The surface covered by this antibody Fv runs across the strands, helices and both chain ends of a STAS domain-containing protein from the Rhizobium/Agrobacterium group. It mixes hydrophobic patches with charged side chains and exposed backbone.

Target: MVPEILTLPSSLSIRGITAAHESLLDALKTNKAVTIDIPADAHADLSFIQLIEASRVYARTEGKYVTLMKPASQSVLDTLRRGGFLNDMDEASRLFWLHGKEIQ

Starting design: VH: QVQLQQPGAELVKPGASVRLSCKASGYTSKSNSIYWVRQRPGQGLQSIGGIDLESSKTNFNERFKTKATLTVDKSSSIAYLQLNSLTSEDSAVYYCTRLLYVDGIRILDYWGQGTLVTVSA VL: DIQMTQTTSSLSASLGDRVTISCRASQDIGFHLNWYQQKPDGTVKLLIYYGVNFGSGVSSRFSGSGSGTDYSLTIKNLEQEDIATYFCQQFKELPLTFGGGTKLEIK

Here is the predicted structure of the unmutated complex.
Amino acid sequence: MVPEILTLPSSLSIRGITAAHESLLDALKTNKAVTIDIPADAHADLSFIQLIEASRVYARTEGKYVTLMKPASQSVLDTLRRGGFLNDMDEASRLFWLHGKEIQ
Amino acid sequence: QVQLQQPGAELVKPGASVRLSCKASGYTSKSNSIYWVRQRPGQGLQSIGGIDLESSKTNFNERFKTKATLTVDKSSSIAYLQLNSLTSEDSAVYYCTRLLYVDGIRILDYWGQGTLVTVSA
Amino acid sequence: DIQMTQTTSSLSASLGDRVTISCRASQDIGFHLNWYQQKPDGTVKLLIYYGVNFGSGVSSRFSGSGSGTDYSLTIKNLEQEDIATYFCQQFKELPLTFGGGTKLEIK
Repeated sequence: MVPEILTLPSSLSIRGITAAHESLLDALKTNKAVTIDIPADAHADLSFIQLIEASRVYARTEGKYVTLMKPASQSVLDTLRRGGFLNDMDEASRLFWLHGKEIQ
Repeated sequence: QVQLQQPGAELVKPGASVRLSCKASGYTSKSNSIYWVRQRPGQGLQSIGGIDLESSKTNFNERFKTKATLTVDKSSSIAYLQLNSLTSEDSAVYYCTRLLYVDGIRILDYWGQGTLVTVSA
Repeated sequence: DIQMTQTTSSLSASLGDRVTISCRASQDIGFHLNWYQQKPDGTVKLLIYYGVNFGSGVSSRFSGSGSGTDYSLTIKNLEQEDIATYFCQQFKELPLTFGGGTKLEIK
């Protein structure tokens, strides 16, 4: 079965983050695999990164797959950098966020 | 940038052995495996096996267990594929590629340019 | 071993077309499938992994789909640079196995 594709809104403000959280949890509860599609023009803050990271932990605990359809956009990458996520990034995170691309 | 450097060609005689090299560079992660794939003329891709650059642990396609030996020189980050008792059926392009295996996902995301092995009398 | 079959060995299409390349596994692989592009010069590139995810730097003109034993790669708005041979590859179990390839040519 093809993974359930979950397309997120471009605005991931406090209201949008709550809706994204509920949508992602519902998708993971009902599917063995979920692929998240973040619009290229989306603006994401640190709380969004933490939501996604929590979803990865949940999926790993439940024996499920969560992936990111496209590598992190420049906006998301900048947020990852500001949050310190790119320091000592493990291989699972590199595959998830960067699709294996080695960071400079 | 990740790069896998392979010699372009090797000409060998039937019955001989050859050792193919794959020099890995540009890696920033600790978890790297080199996987080997061959392509005979006009045919598809066939897995040979892989070796972990850190632990030297190998896995082989059973078909190649006696034909091939995989080794690594950790200090230089060079992986080696040795092919034994060569016949004309071993003439092919031999690729090395990076195998990334995490969270149940396996990908071959960086590929060398391949080494053309020609077995000729 | 899991056998991967690409019954179409060669495909010809025009610039701007949409083409679909099929791949069938000998058993259910649960979207544990990757797609690779091999250019005429022998250069190989990961296009799609785990059924639908884009490899690094890959155009959104490529997309993967399918389920169970039947999988497809779709290329829309065909461009000259898409002249290549396309391989599916399963990673459900070792050894990793590839389809026979589909050679795409532009009319």

H: and L: mark heavy- and light-chain residues, and unprefixed residues belong to the target. Numbering is sequential along each chain. All structures and outcomes here are computed, not measured, so real binding may differ.

## Candidate 1: CDR-H3 and CDR-L1

What does H:V102M + H:I105T + L:F31Y do to the starting design? H:Val102 rests against Glu91, Ala92 and Leu95, H:Ile105 against Tyr65 and Leu95, and L:Phe31 against Met1, Val2 and Pro3.

Prediction: Strongly deleterious. The model cannot place this binder reliably, so no contacts explain the result. The starting design stays.

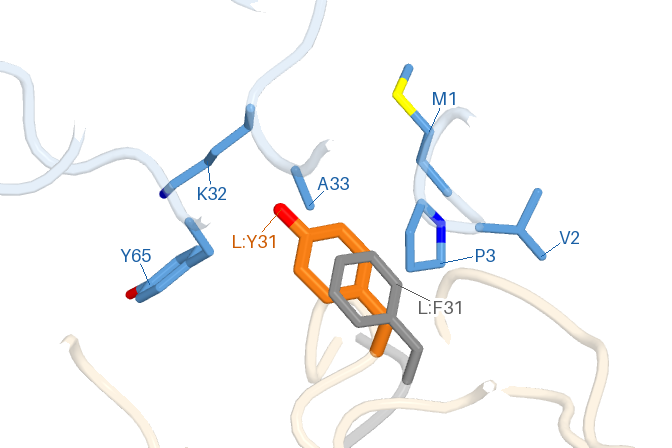
L:F31Y near Met1, Val2 and Pro3, with the old side chain gray, the new one orange and target residues blue. Throughout, dashed lines are the polar contacts of just the one model drawn; the text follows the consensus of the predictions, so the two can differ.

## Candidate 2: Amides and a hydroxyl

How about H:V102Q + H:D103N + L:F54Y? Next to H:Val102, H:Asp103 forms a salt bridge with Arg60. L:Phe54 lies against Met69 and Lys70, while its backbone hydrogen-bonds to Met69 and His99.

Prediction: Beneficial, and all three edits carry forward. H:Gln102 and L:Tyr54 keep their predecessors' contacts, while H:Asn103 trades the salt bridge for a hydrogen bond to the Ala92 backbone. A neutral amide may suit this spot, though no edit is tested alone.

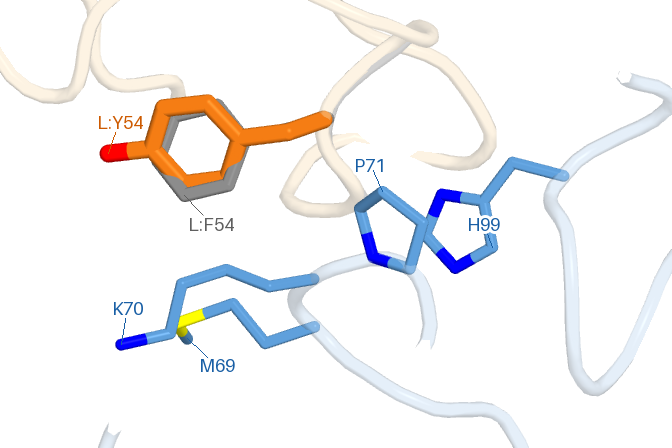
L:F54Y beside Met69, Lys70 and His99.

## Candidate 3: The base of CDR-H3

Does H:Y110I matter? H:Tyr110 only grazes Gly100, Lys101 and Glu102.

Prediction: Neutral, and the edit is not kept. Isoleucine makes no lasting contact, suggesting that the ring contributes little here.

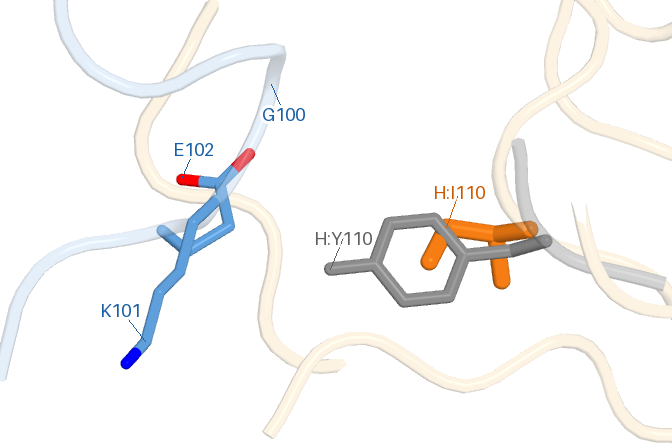
H:Y110I near Gly100, Lys101 and Glu102.

## Candidate 4: An acid and smaller side chains

What follows from H:N103D + L:F31G + L:V52A? H:Asn103 bonds to the Ala92 backbone, L:Phe31 touches Pro3, and L:Val52 touches Thr35.

Prediction: The set destabilizes the complex and is dropped. The Arg60 salt bridge returns, but L:Gly31 and L:Ala52 merely brush the target. Lost hydrophobic contact may outweigh the ion pair and the packing gained nearby.

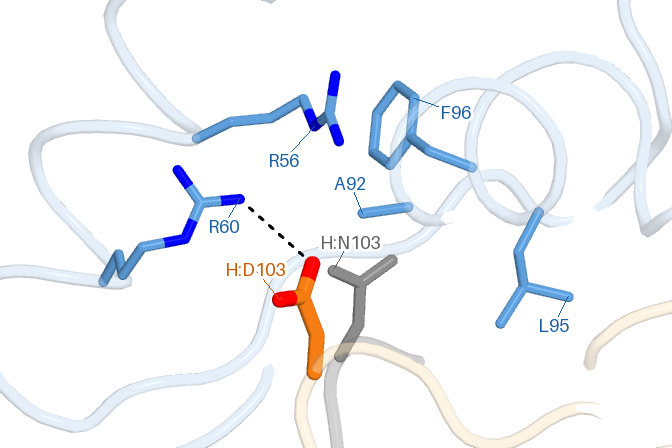
H:N103D with Arg56, Arg60 and Ala92.

## Candidate 5: Arginine to lysine

What happens with H:R98K + H:G104A + H:Y110L? H:Arg98 forms a salt bridge with Glu102 and hydrogen-bonds to the Gly100 backbone. H:Gly104 skims Tyr65, and H:Tyr110 skims the target's tail.

Prediction: Deleterious, so the best design so far stands. H:Ala104 meets Tyr65, and H:Leu110 sits clear of the target. H:Lys98 pairs with Glu91 instead, close to the like charge of Arg94. Losing arginine's hold on the tail is a plausible cost.

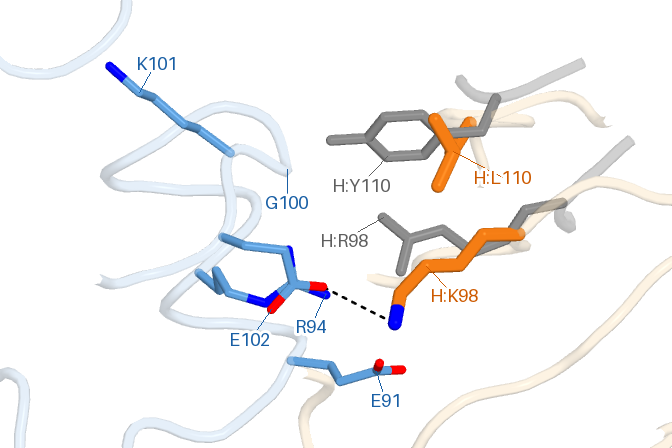
H:R98K + H:Y110L with Glu91, Arg94, Gly100 and Glu102.

## Candidate 6: Polar to hydrophobic

How does H:S29F + H:Q102V + L:H32F fare? H:Ser29 hydrogen-bonds to Glu91 and L:His32 to Tyr65, while H:Gln102 contacts Glu91, Ala92 and Leu95.

Prediction: These edits destabilize the complex and are discarded. H:Phe29 leans on Arg94, L:Phe32 leans on Tyr65, and H:Val102 keeps the same neighbors. The old hydrogen bonds go, as do those from H:Asn103 to Ala92 and from the H:Thr28 backbone to Glu102. Their combined loss may explain the decline.

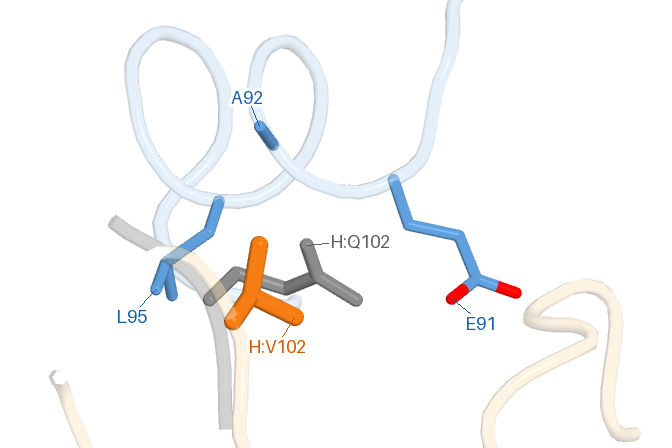
H:Q102V against Glu91, Ala92 and Leu95.

## Candidate 7: A glycine in CDR-L2

What does L:G51V change? L:Gly51 has no persistent contact with the target.

Prediction: Valine stabilizes the complex and is kept. It touches Pro3, while L:Val52 gains Val2 and Pro3 and L:Tyr50 gains Ala33. The small branched side chain probably completes a hydrophobic surface for the target's N-terminus.

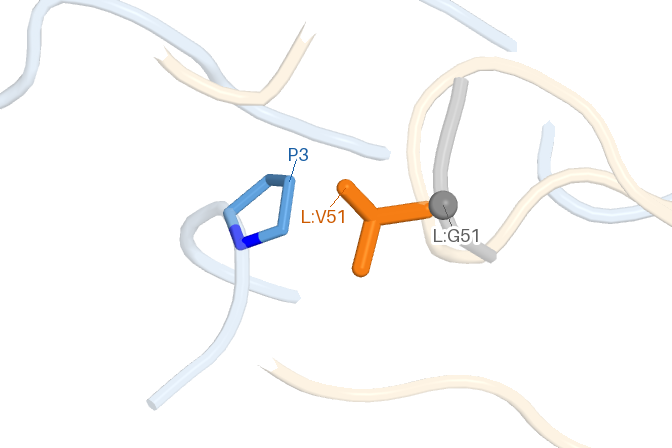
L:G51V next to Pro3.

## Candidate 8: Tyrosine to alanine

What is the effect of L:Y54A? L:Tyr54 lies against Met69 and Lys70, with backbone hydrogen bonds to Met69 and His99.

Prediction: Strongly deleterious, and tyrosine stays. The backbone bonds survive, but the side-chain packing vanishes, and L:Val51 loses Pro3. The ring appears to help seat the whole loop, which backbone bonds alone may not manage.

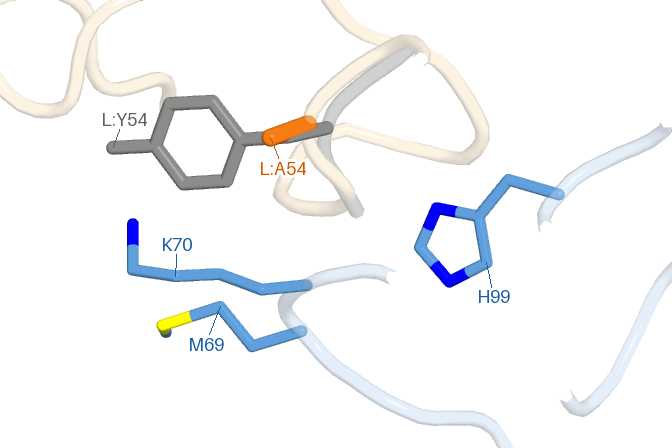
L:Y54A beside Met69, Lys70 and His99.

## Candidate 9: Around Leu95 and Thr67

Where does H:Q102K + L:Y49H + L:N53L lead? H:Gln102 and L:Tyr49 both touch Leu95. L:Tyr49 also contacts and hydrogen-bonds to His99, and L:Asn53 hydrogen-bonds to Thr67.

Prediction: The complex is greatly destabilized, and none of the edits is kept. L:His49 holds on to His99, but both it and H:Lys102 lose Leu95. L:Leu53 touches Thr67 and Met69 without the hydrogen bond. Uncovering Leu95 is likely part of the penalty.

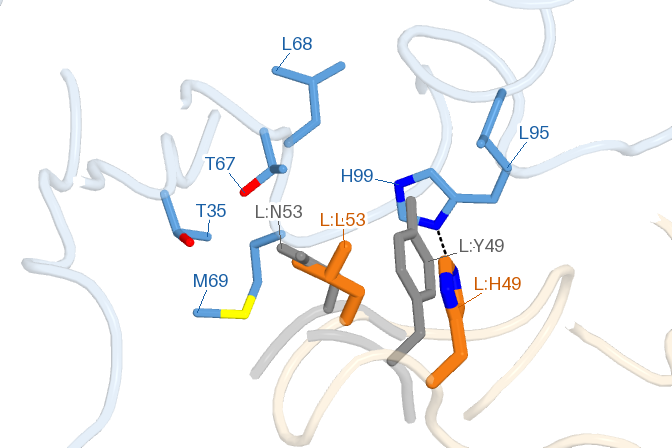
L:N53L + L:Y49H with Thr67, Met69, Leu95 and His99.

## Candidate 10: Charges to rings

What comes of H:R98F + H:D109F? H:Arg98 holds Gly100 and Glu102, while H:Asp109 lightly brushes His99 and Gly100.

Prediction: Strongly deleterious, so both are dropped. H:Phe109 settles against His99 and Gly100, but H:Phe98 does not engage the target, and H:Val2 loses Glu102. The added packing seems a poor substitute for arginine's polar bonds.

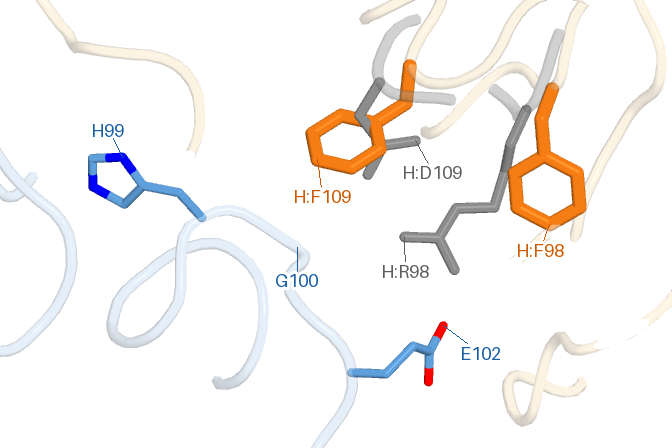
H:D109F + H:R98F near His99, Gly100 and Glu102.

## Candidate 11: Polar edits along CDR-H3

What about H:Q102R + H:G104N + H:Y110Q? H:Gln102 touches Glu91, Ala92 and Leu95, and H:Gly104 skims Tyr65. In the best design so far, H:Tyr110 hydrogen-bonds to the Glu102 backbone.

Prediction: The set sharply destabilizes the complex and is not retained. H:Asn104 reaches Tyr65, but H:Gln110 disengages and H:Arg98 loses its bond to Gly100. H:Arg102 misses Leu95, as lysine did, hinting that a long cation fits poorly here.

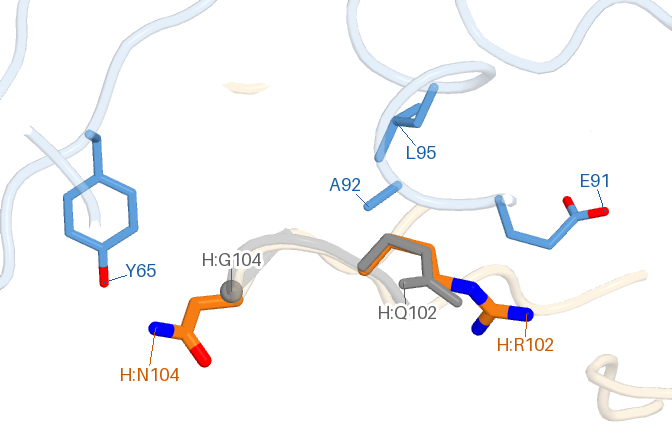
H:Q102R + H:G104N with Tyr65, Glu91, Ala92 and Leu95.

## Candidate 12: Beside the interface

Do H:Y101S + L:G30D make a difference? Neither H:Tyr101 nor L:Gly30 consistently touches the target.

Prediction: Beneficial, and both carry forward. The new residues also stay out of contact. L:Tyr50 gains Pro3 and L:Tyr54 loses Lys70, which hardly explains the result. An effect on loop shape is possible.

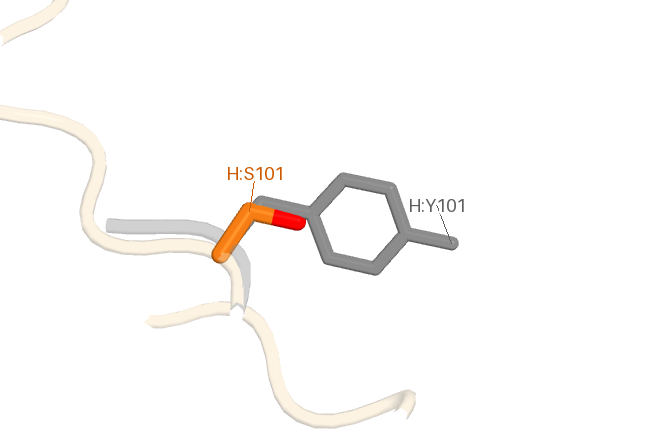
H:Y101S, with no target residue close enough to draw.

## Candidate 13: Small hydroxyl side chains

What does H:R98T + L:Y54S do? H:Arg98 bonds to Gly100 and Glu102. L:Tyr54 covers Met69 and keeps its backbone bonds to Met69 and His99.

Prediction: Strongly deleterious, leaving the best design so far unchanged. H:Thr98 falls short of the target, and L:Ser54 retains only the backbone bonds. Both losses echo earlier candidates, so each may contribute.

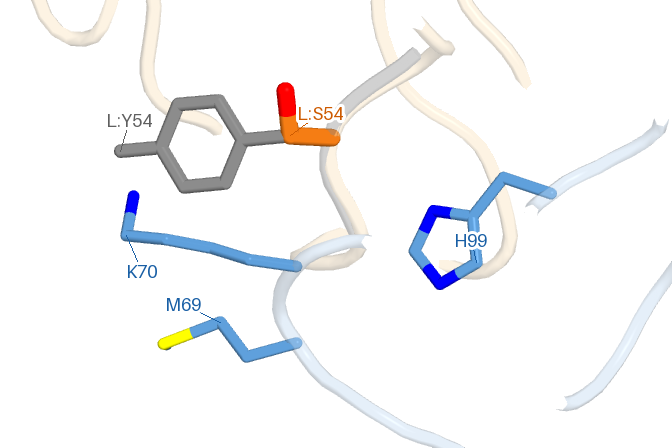
H:R98T's partner edit, L:Y54S, beside Met69, Lys70 and His99.

## Candidate 14: One carbon fewer

How does the complex respond to H:I107V? H:Ile107 rests against Leu95.

Prediction: Neutral, so isoleucine stays. Valine still reaches Leu95. The H:Ser101 backbone gains a hydrogen bond to Glu91 and H:Gln102 gains one to the Val66 backbone, but H:Ile105 loses Leu95 and H:Tyr110 loses its bond to Glu102. These shifts may cancel.

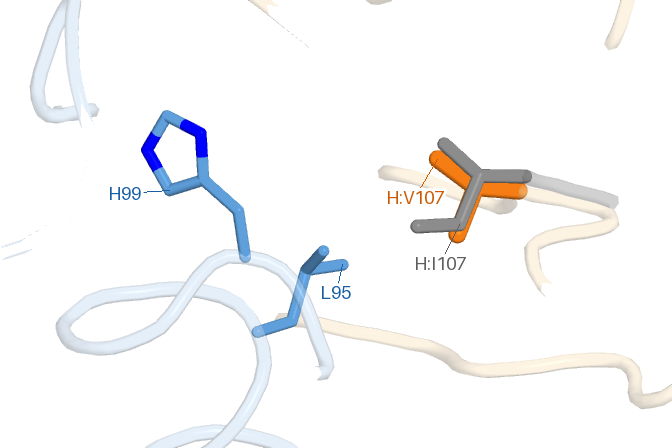
H:I107V near Leu95 and His99.

## Candidate 15: An acid, a valine and a ring

What results from H:L99E + H:I107V + L:H32F? H:Leu99 makes no lasting target contact, H:Ile107 touches Leu95, and L:His32 both contacts and hydrogen-bonds to Tyr65.

Prediction: Together they stabilize the complex and are kept. H:Glu99 only grazes Glu91, and L:Phe32 lies against Tyr65 without the hydrogen bond. The shifts seen with H:I107V recur, and the H:Ser101 side chain now bonds to Glu91 too. Since valine alone is neutral, the gain probably involves one or both of the other edits.

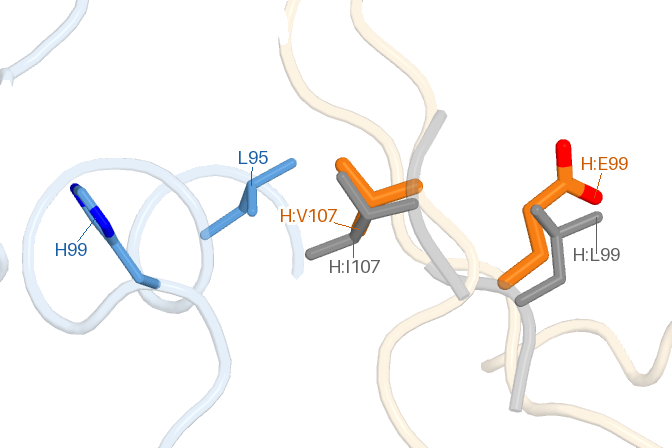
H:I107V + H:L99E, with Leu95 and His99 drawn.

## What this target wants

Candidate 15 is the best overall, with a confidently modelled interface and a large predicted improvement over the start. It carries H:L99E + H:Y101S + H:V102Q + H:D103N + H:I107V + L:G30D + L:H32F + L:G51V + L:F54Y.

Final design: VH: QVQLQQPGAELVKPGASVRLSCKASGYTSKSNSIYWVRQRPGQGLQSIGGIDLESSKTNFNERFKTKATLTVDKSSSIAYLQLNSLTSEDSAVYYCTRELSQNGIRVLDYWGQGTLVTVSA VL: DIQMTQTTSSLSASLGDRVTISCRASQDIDFFLNWYQQKPDGTVKLLIYYVVNYGSGVSSRFSGSGSGTDYSLTIKNLEQEDIATYFCQQFKELPLTFGGGTKLEIK

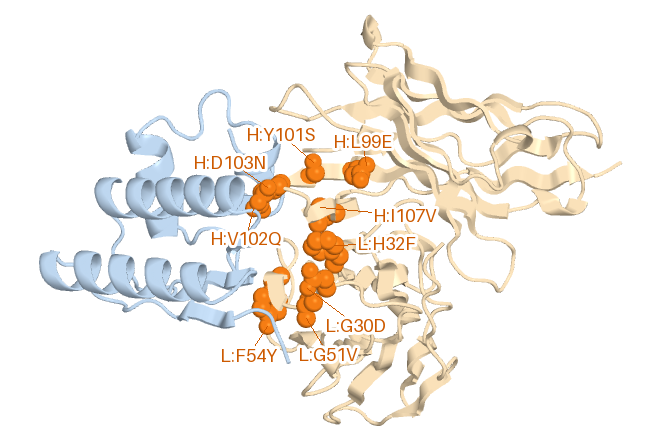
The final complex, with the target pale blue, the binder pale orange and side chains that differ from the start as orange spheres.

The clearest predictions favor an aromatic ring at L:54, over Met69 and Lys70, and a small hydrophobic side chain at L:51, against Pro3. L:Phe31 and L:Val52 extend that cover over the target's N-terminus.

Evidence from combined edits favors arginine at H:98 for Gly100 and Glu102, neutral amides at H:102 and H:103, and a hydrogen-bonding L:Asn53 at Thr67. Leu95 is best kept enclosed by L:Tyr49, H:Leu100, H:Gln102 and either valine or isoleucine at H:107. In the final model, H:Ser101 bonds to Glu91, while L:Phe32, L:Tyr50 and H:Ile105 surround Tyr65.

The predictions argue against shrinking L:54 and, less directly, against replacing H:Arg98, putting a positive charge at H:102, or giving up hydrophobic cover on Leu95 and the N-terminus.